Reshaping a nanobody against the toxin RelE

The target is the addiction module toxin RelE from Pseudomonadota: MLCVLDCWSGCVQLKIEWSETALQNLDEIIGYIFEANPTAALSMIDLVKDAAQNLAAMPYLGRIGRCSGTRELIVHPNYIIVYKVNIYSIVIVNVLHTRQLYPTI

The starting binder is a 119-residue nanobody: QLQLVESGGGLVQPGGSLRLSCEASGFTFGTSYMYWYRQAPGKQRELVAFIKILRKTFYADSVKGRFTISRDNAKNTVYLQMNSLRPEDTAIYYCVTRPLEAPDNGNYWGKGTPVTVSS

Here is the predicted structure of the unmutated complex.
Amino acid sequence: MLCVLDCWSGCVQLKIEWSETALQNLDEIIGYIFEANPTAALSMIDLVKDAAQNLAAMPYLGRIGRCSGTRELIVHPNYIIVYKVNIYSIVIVNVLHTRQLYPTI
Amino acid sequence: QLQLVESGGGLVQPGGSLRLSCEASGFTFGTSYMYWYRQAPGKQRELVAFIKILRKTFYADSVKGRFTISRDNAKNTVYLQMNSLRPEDTAIYYCVTRPLEAPDNGNYWGKGTPVTVSS
């Protein structure tokens, strides 16, 4: 099932859900950036929020992911979101640096 | 509706201590980044302390070793313990958040709580 535009009432956006792994990895990324540049860390939070909102409206925006059943969205040259599309939700399953080996988590 | 309510400011002598509190409502506190900023008269706002979702903390160099930020997710409250206060710590202190699950980007600011360090 997909995010459906209602024929006469407008776009119905999917709910965004964050896995514990995604929150942990995002928190590590933000902390790493903050050590060097607090402003960049705050901007990265905003980039990730914007990407999640885009997925709520356009669930298939990301490419097919390396793990079966997932998709990947590049949110910054160095960072990707790994996610799944469910009937009523988008589950952010991970946030990774582009050079990280995955699915080896 | 998002609200941040600071308290605990006041007048204190140099070398004294104050504990600021910030009660938060209207957003998911446990997945929010929390900060303290301050603004002294005639100066720009500066970051004082930052606490991540997983509670790792960061401090401005001017306050390291004297200030401690902490959070209590059960009470939706962030704290700033300020020890060994100096006259240059005199400022309005603002609780600030950037919620991961809020619809808007950017910082949300409290009204601020004034702190005066003076003999």

The site on RelE is mostly helical. It mixes hydrophobic residues, including Leu26, Ile30, Phe34, Leu42 and Ile45, with charged ones such as Asp27, Asp46 and Lys49, while a strand contributes Trp18. The nanobody meets it mainly through its loops, CDR1, CDR2 and CDR3. Numbering runs sequentially along each chain and follows no antibody scheme.

Every structure and change in binding here is a computed prediction, unconfirmed by experiment. Each step applies a few swaps to the best design so far and is compared with it.

Q: What do Y33H and I53F do? Tyr33 in CDR1 rests against RelE's Ile30 and Ile45, and Ile53 in CDR2 makes a backbone hydrogen bond to RelE's Asp27.

A: Predicted affinity is about the same, so the starting design stays. His33 touches the target's Ile30 and hydrogen-bonds to Asp27, while Phe53 lies against its Leu23 and Asp27. The binder's Leu54 loses its backbone bond to that aspartate, so gains and losses may cancel.

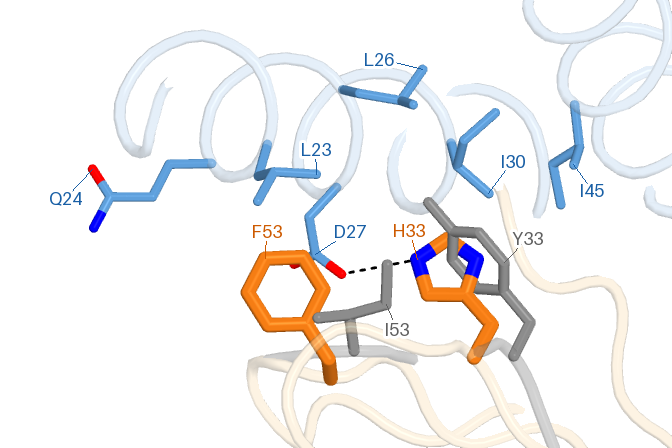
Y33H and I53F, with old side chains in gray, new ones in orange, and target residues including Asp27 and Ile30 in blue. These views use one predicted model apiece and draw its polar contacts as dashes; only those that persist from model to model count as bonds in the text.

Q: How about Y33M and I53V, replacing the same two residues?

A: This pair is predicted to bind worse. The model finds no reliable placement for the nanobody, so there are no new contacts to read. Flexible methionine may be a poor substitute for a flat ring, though valine could also contribute.

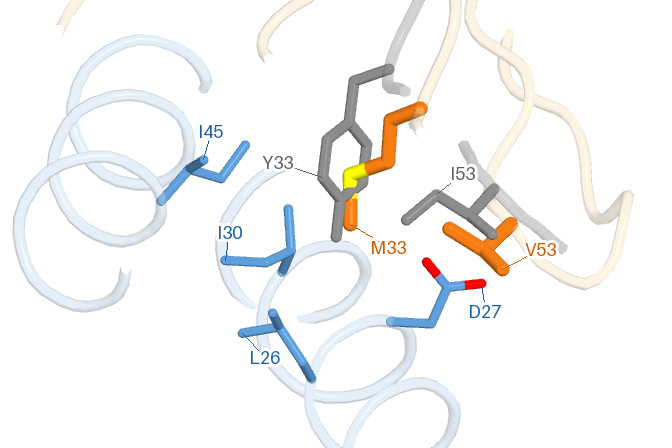
Y33M and I53V beside RelE's Leu26, Asp27, Ile30 and Ile45.

Q: What happens with R98S and A102G in CDR3? Arg98 lies along the target's Leu42 and Ile45 and forms a salt bridge with its Asp46. Ala102 bonds through its backbone to RelE's Lys49.

A: Predicted affinity increases, and both swaps are carried forward. Ser98 hydrogen-bonds to the target's Lys49, while Gly102 makes no lasting contact. The binder's Leu100 and Asn105 also engage that lysine. Smaller residues may let the loop settle around it, outweighing the lost salt bridge.

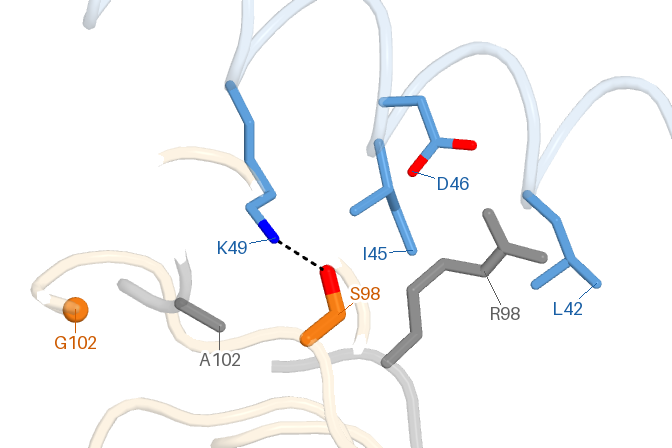
R98S and A102G with the target's Leu42, Ile45, Asp46 and Lys49.

Q: What comes of Y33A and N107H? Tyr33 now touches RelE's Leu26 and Ile45 and hydrogen-bonds to its Asp27. Asn107 in CDR3 only grazes the target's Asp46 and Lys49.

A: The swaps are predicted to weaken binding greatly, and no dependable complex emerges. Alanine probably leaves a gap where the ring covered hydrophobic surface, but its effect cannot be separated from the histidine's.

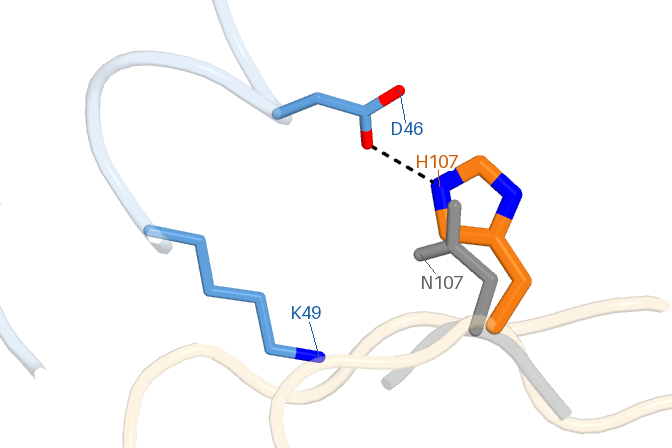
N107H near RelE's Asp46 and Lys49.

Q: And S98V with D104R? Both sit in CDR3, where Ser98 bonds to the target's Lys49 and Asp104 brushes its Gln53.

A: Predicted binding hardly changes, and neither swap is kept. Val98 meets RelE's Ile45, and Arg104 reaches its Gln53 and Asn54. The loop gives up contacts with the target's Lys49, which plausibly offsets those additions.

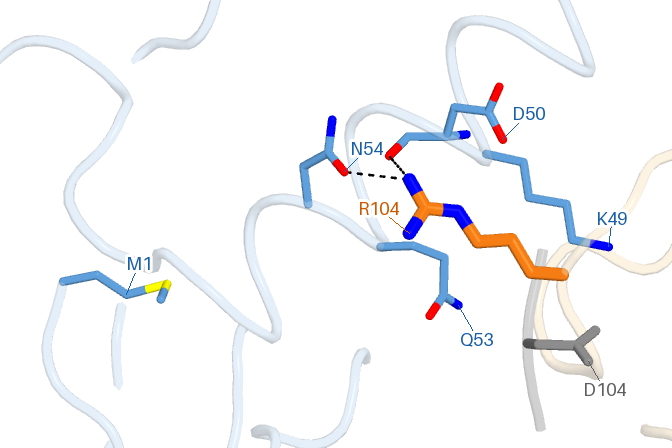
D104R with target residues including Lys49, Gln53 and Asn54.

Q: What follows from Y33R, Y35F and L54F? Tyr33 contacts RelE's Leu26, Asp27 and Ile45, and Tyr35, also in CDR1, touches its Leu42. Leu54 in CDR2 sits against the target's Gln24 and Asp27.

A: By the model, this variant is far less likely to bind, and its placement is uncertain. A charged arginine on the hydrophobic patch is a reasonable suspect, though all three swaps could matter.

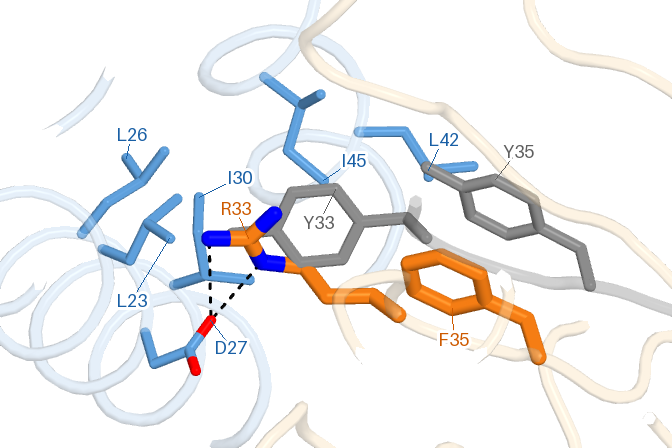
Y33R and Y35F among target residues including Leu26, Leu42 and Ile45.

Q: How do Y33K and I53N fare? They replace the ring over RelE's Leu26 and Ile45 and the isoleucine whose backbone bonds to its Asp27.

A: Predicted affinity decreases sharply, with no trustworthy structure. Lysine could in principle pair with the target's Asp27, but a nearby opposite charge seems insufficient when ring packing is lost. Asn53 may share the blame.

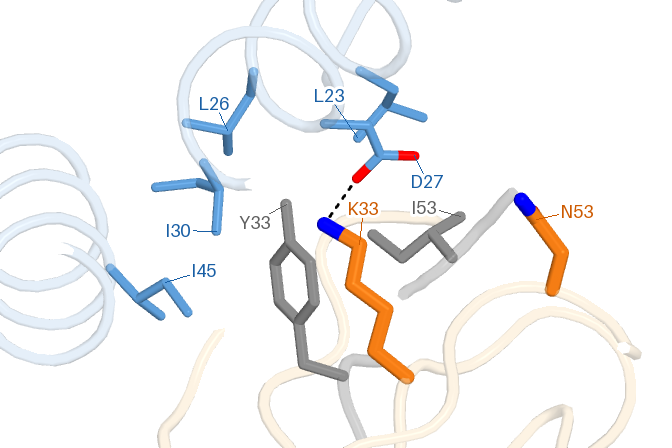
Y33K and I53N near RelE's Leu23, Leu26, Asp27, Ile30 and Ile45.

Q: What about L54P and F58I in CDR2? Leu54 touches the target's Gln24 and makes a backbone hydrogen bond to its Asp27. Phe58 covers RelE's Gly31 and Phe34.

A: The nanobody is predicted to bind much more weakly, and the model cannot settle on its position. Proline has no backbone NH to donate to an aspartate, and isoleucine lacks phenylalanine's broad face. Either could explain the loss.

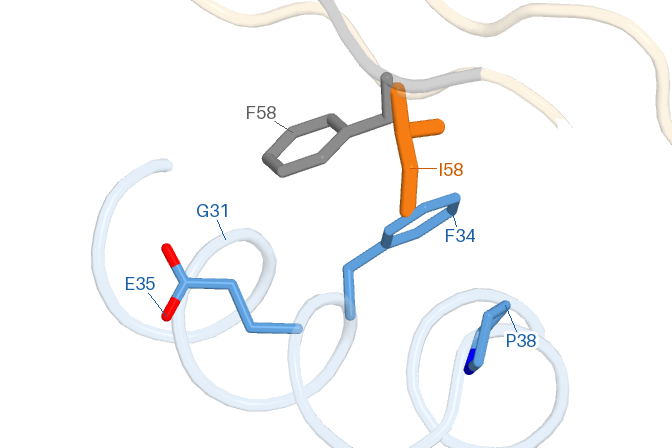
F58I, with the variant laid onto the earlier design's pose, beside the target's Gly31, Phe34, Glu35 and Pro38.

Q: What is the effect of Y33F and L54Y? Tyr33 and Leu54 both hydrogen-bond to RelE's Asp27, with the former against its Leu26 and Ile45 and the latter against its Gln24.

A: Predicted affinity stays about level, so the best design so far stands. Phe33 contacts the target's Leu26, Ile30 and Ile45. Tyr54 retains the backbone bond, touches RelE's Leu23 and hydrogen-bonds to its Glu20. The ring at position 33 seems to matter more than the hydroxyl, although Tyr54 could be compensating.

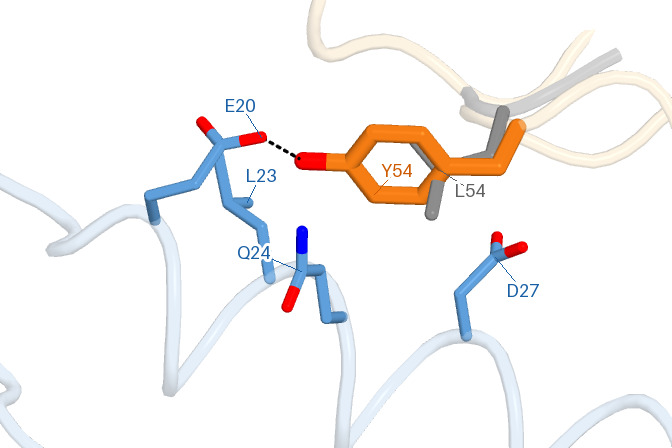
L54Y with RelE's Glu20, Leu23, Gln24 and Asp27.

Q: What if L54P is paired with F58A? Again, Leu54 starts out against the target's Gln24 and Asp27, and Phe58 against its Gly31 and Phe34.

A: This variant is predicted to bind far worse and yields no convincing complex. Both proline variants also remove the binder's Phe58 ring, so the two explanations remain entangled.

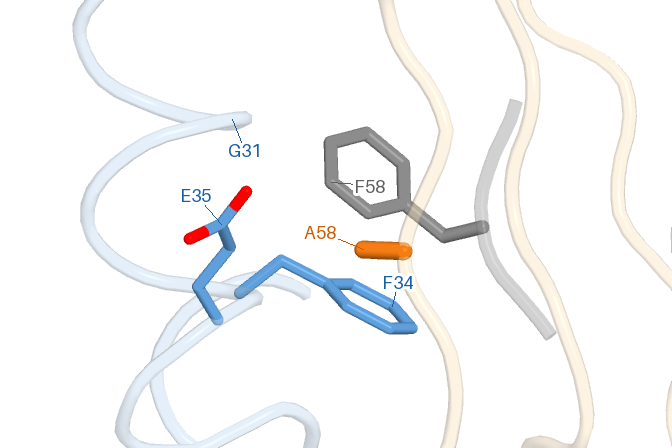
F58A beside RelE's Gly31, Phe34 and Glu35.

Q: Where do Y33R, S98Q and D104S lead? Tyr33 meets the target's Leu26, Asp27 and Ile45, Ser98 bonds to its Lys49, and Asp104 skims its Gln53.

A: Predicted affinity decreases steeply, and the interface cannot be modelled reliably. This fits a need for a ring at position 33, though the CDR3 swaps may add to the cost.

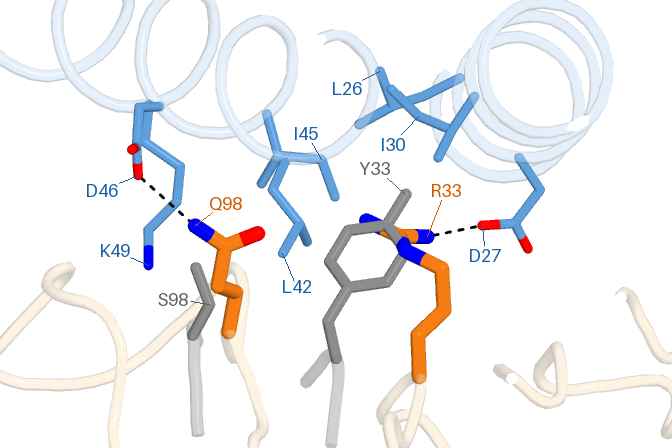
Y33R and S98Q with target residues including Asp27, Ile45 and Lys49.

Q: What do K52L and N107S do? Lys52 in CDR2 lies against RelE's Asp27 and hydrogen-bonds to that residue's backbone. Asn107 has only glancing contact with the target's Asp46 and Lys49.

A: The design is predicted to bind much more tightly and becomes the best design so far. Leu52 still touches RelE's Asp27, while Ser107 has no stable partner. The binder's Thr31 and Phe58 regain contact with the target's Leu23 and Glu35, respectively, though CDR3 sheds some contacts with its Lys49. Leucine may be cheaper to bury than a charged lysine, but the contacts do not explain so large a gain.

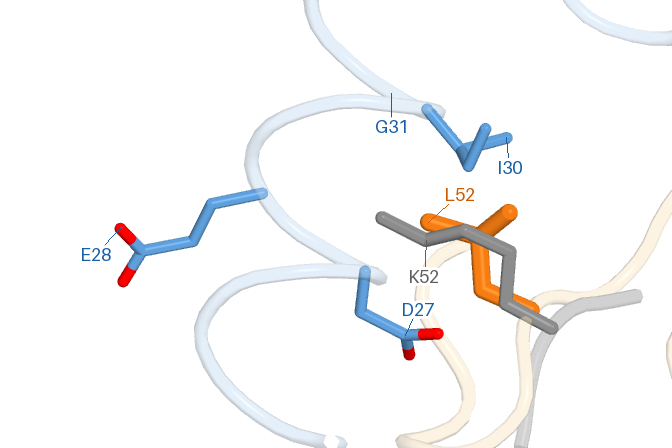
K52L next to the target's Asp27, Glu28, Ile30 and Gly31.

Q: How about R55G, G106F and S107N? Arg55 in CDR2 just reaches RelE's Asp27, Gly106 in CDR3 brushes its Asp46 and Lys49, and Ser107 holds no steady contact.

A: Together they are predicted to strengthen binding, and all three are kept. Phe106 bonds through its backbone to the target's Lys49, and the restored Asn107 hydrogen-bonds to its Asp46 and Lys49. Gly55 stays peripheral. The binder's Phe50 now reaches RelE's Leu42 and Ile45, and Leu100 gains a backbone bond to RelE's Trp18. The benefit may come from a better-positioned loop, since the new ring shows no packing against the target.

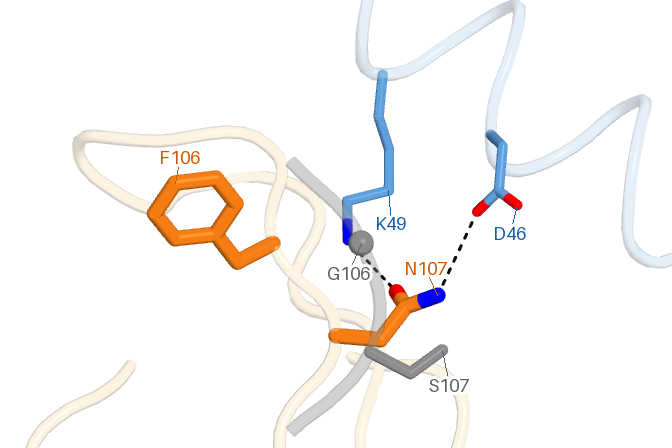
G106F and S107N by RelE's Asp46 and Lys49, with the old binder laid onto the new pose.

Q: What happens with I53W and L54T? Both old residues make backbone bonds to the target's Asp27, and Leu54 also leans on its Gln24.

A: Predicted affinity decreases greatly. Yet Trp53 spreads over RelE's Leu23, Gln24 and Asp27, and both new residues hydrogen-bond to that aspartate. The binder's Phe50 loses the target's Leu42, but the contacts leave the size of the drop unexplained. Extra hydrogen bonds alone are a poor guide.

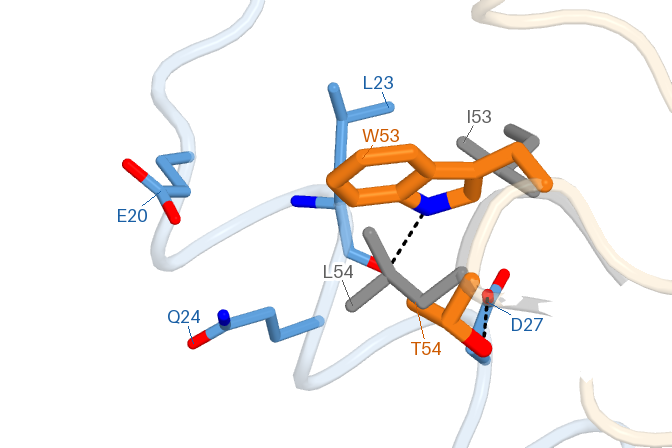
I53W and L54T with RelE's Glu20, Leu23, Gln24 and Asp27.

Q: What comes of L52N, D104N and N105Y? Leu52 touches the target's Asp27, and Asp104 grazes its Gln53. Asn105 lies against RelE's Lys49, Asp50 and Gln53, hydrogen-bonding to the aspartate.

A: The model makes this variant less likely to bind. Asn52 still touches RelE's Asp27, and Asn104 has no lasting contact. Tyr105 meets the target's Ile16 and Gln53 and makes a backbone bond to its Lys49, but the Asp50 bond is gone. That loss, or a more polar position 52, could be responsible.

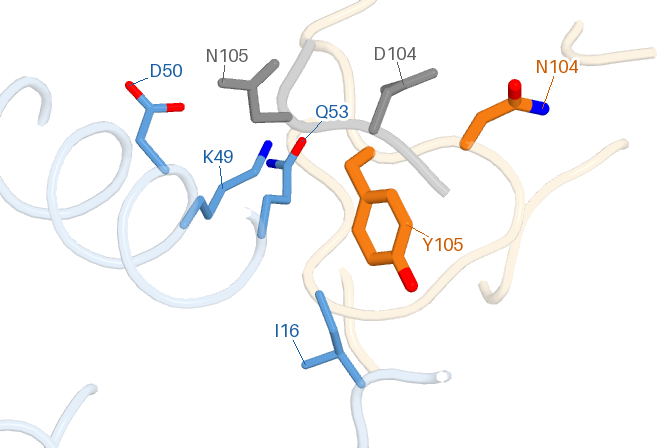
N105Y and D104N near the target's Ile16, Lys49, Asp50 and Gln53.

Q: And F58L with G102S? Phe58 spans RelE's Gly31, Phe34 and Glu35, while Gly102 scarcely reaches its Gln53.

A: The pair is predicted to weaken binding. Leu58 keeps the target's Gly31 and Phe34 but loses Glu35, and Ser102 stays marginal. The binder's Tyr33 lets go of RelE's Leu26 and Asp27, and Leu100 loses its bond to RelE's Trp18, suggesting a shift across the interface.

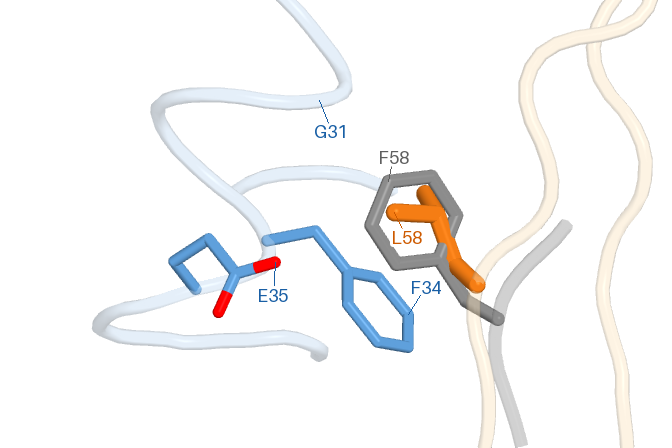
F58L beside the target's Gly31, Phe34 and Glu35.

Q: How do Y33S and L52K fare? Tyr33 covers RelE's Leu26 and Ile45 and bonds to its Asp27, which Leu52 also touches.

A: The variant is predicted to bind far more weakly, with no well-defined complex. Earlier designs sit on the target with Lys52, so the missing ring is the likelier reason for the uncertain placement, though both swaps may hurt.

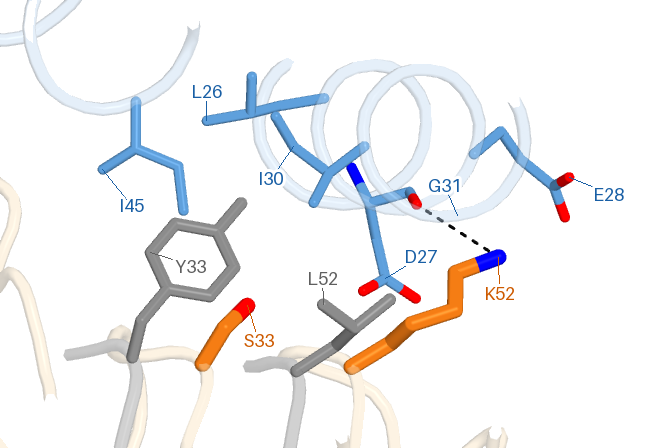
L52K and Y33S among target residues including Leu26, Asp27 and Ile45.

The best design overall comes from the step that adds R55G, G106F and S107N. It differs from the start by K52L, R55G, R98S, A102G and G106F, and is predicted to bind far better, with a confidently modelled interface.

Its sequence is: QLQLVESGGGLVQPGGSLRLSCEASGFTFGTSYMYWYRQAPGKQRELVAFILILGKTFYADSVKGRFTISRDNAKNTVYLQMNSLRPEDTAIYYCVTSPLEGPDNFNYWGKGTPVTVSS

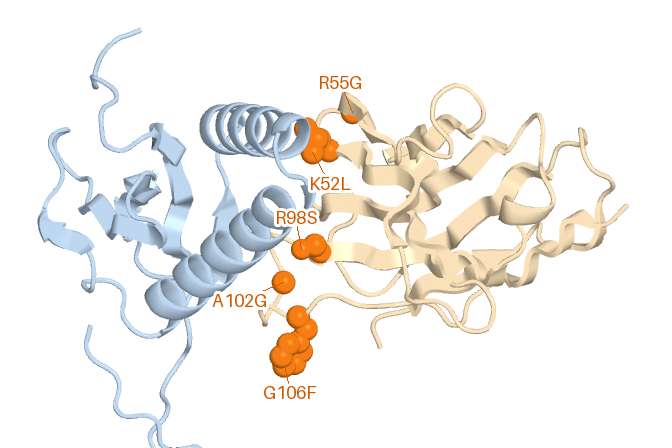
The final complex, with RelE in pale blue, the nanobody in pale orange, and side chains that differ from the start as orange spheres.

What does RelE want from a binder? Because the swaps come in groups, lessons about single positions are inferences. The predictions most consistently favor an aromatic ring at binder position 33, over the target's Leu26, Ile30 and Ile45 patch. They also favor leucine at 52 against RelE's Asp27, backbones at 53 and 54 free to bond to that aspartate, and phenylalanine at 58 over RelE's Gly31 and Phe34. The binder's Tyr35, Leu47 and Phe50 add further hydrophobic contact.

In CDR3, the predictions favor small residues at 98 and 102, with Phe106 offering its backbone to the target's Lys49 and asparagines at 105 and 107 bonding to its Asp46, Lys49 and Asp50. The binder's Leu100 and Glu101 cover RelE's Trp18. The predictions argue against small, flexible or strongly basic side chains at 33, proline at 54, tryptophan at 53 paired with threonine at 54, and giving up the ring at 58.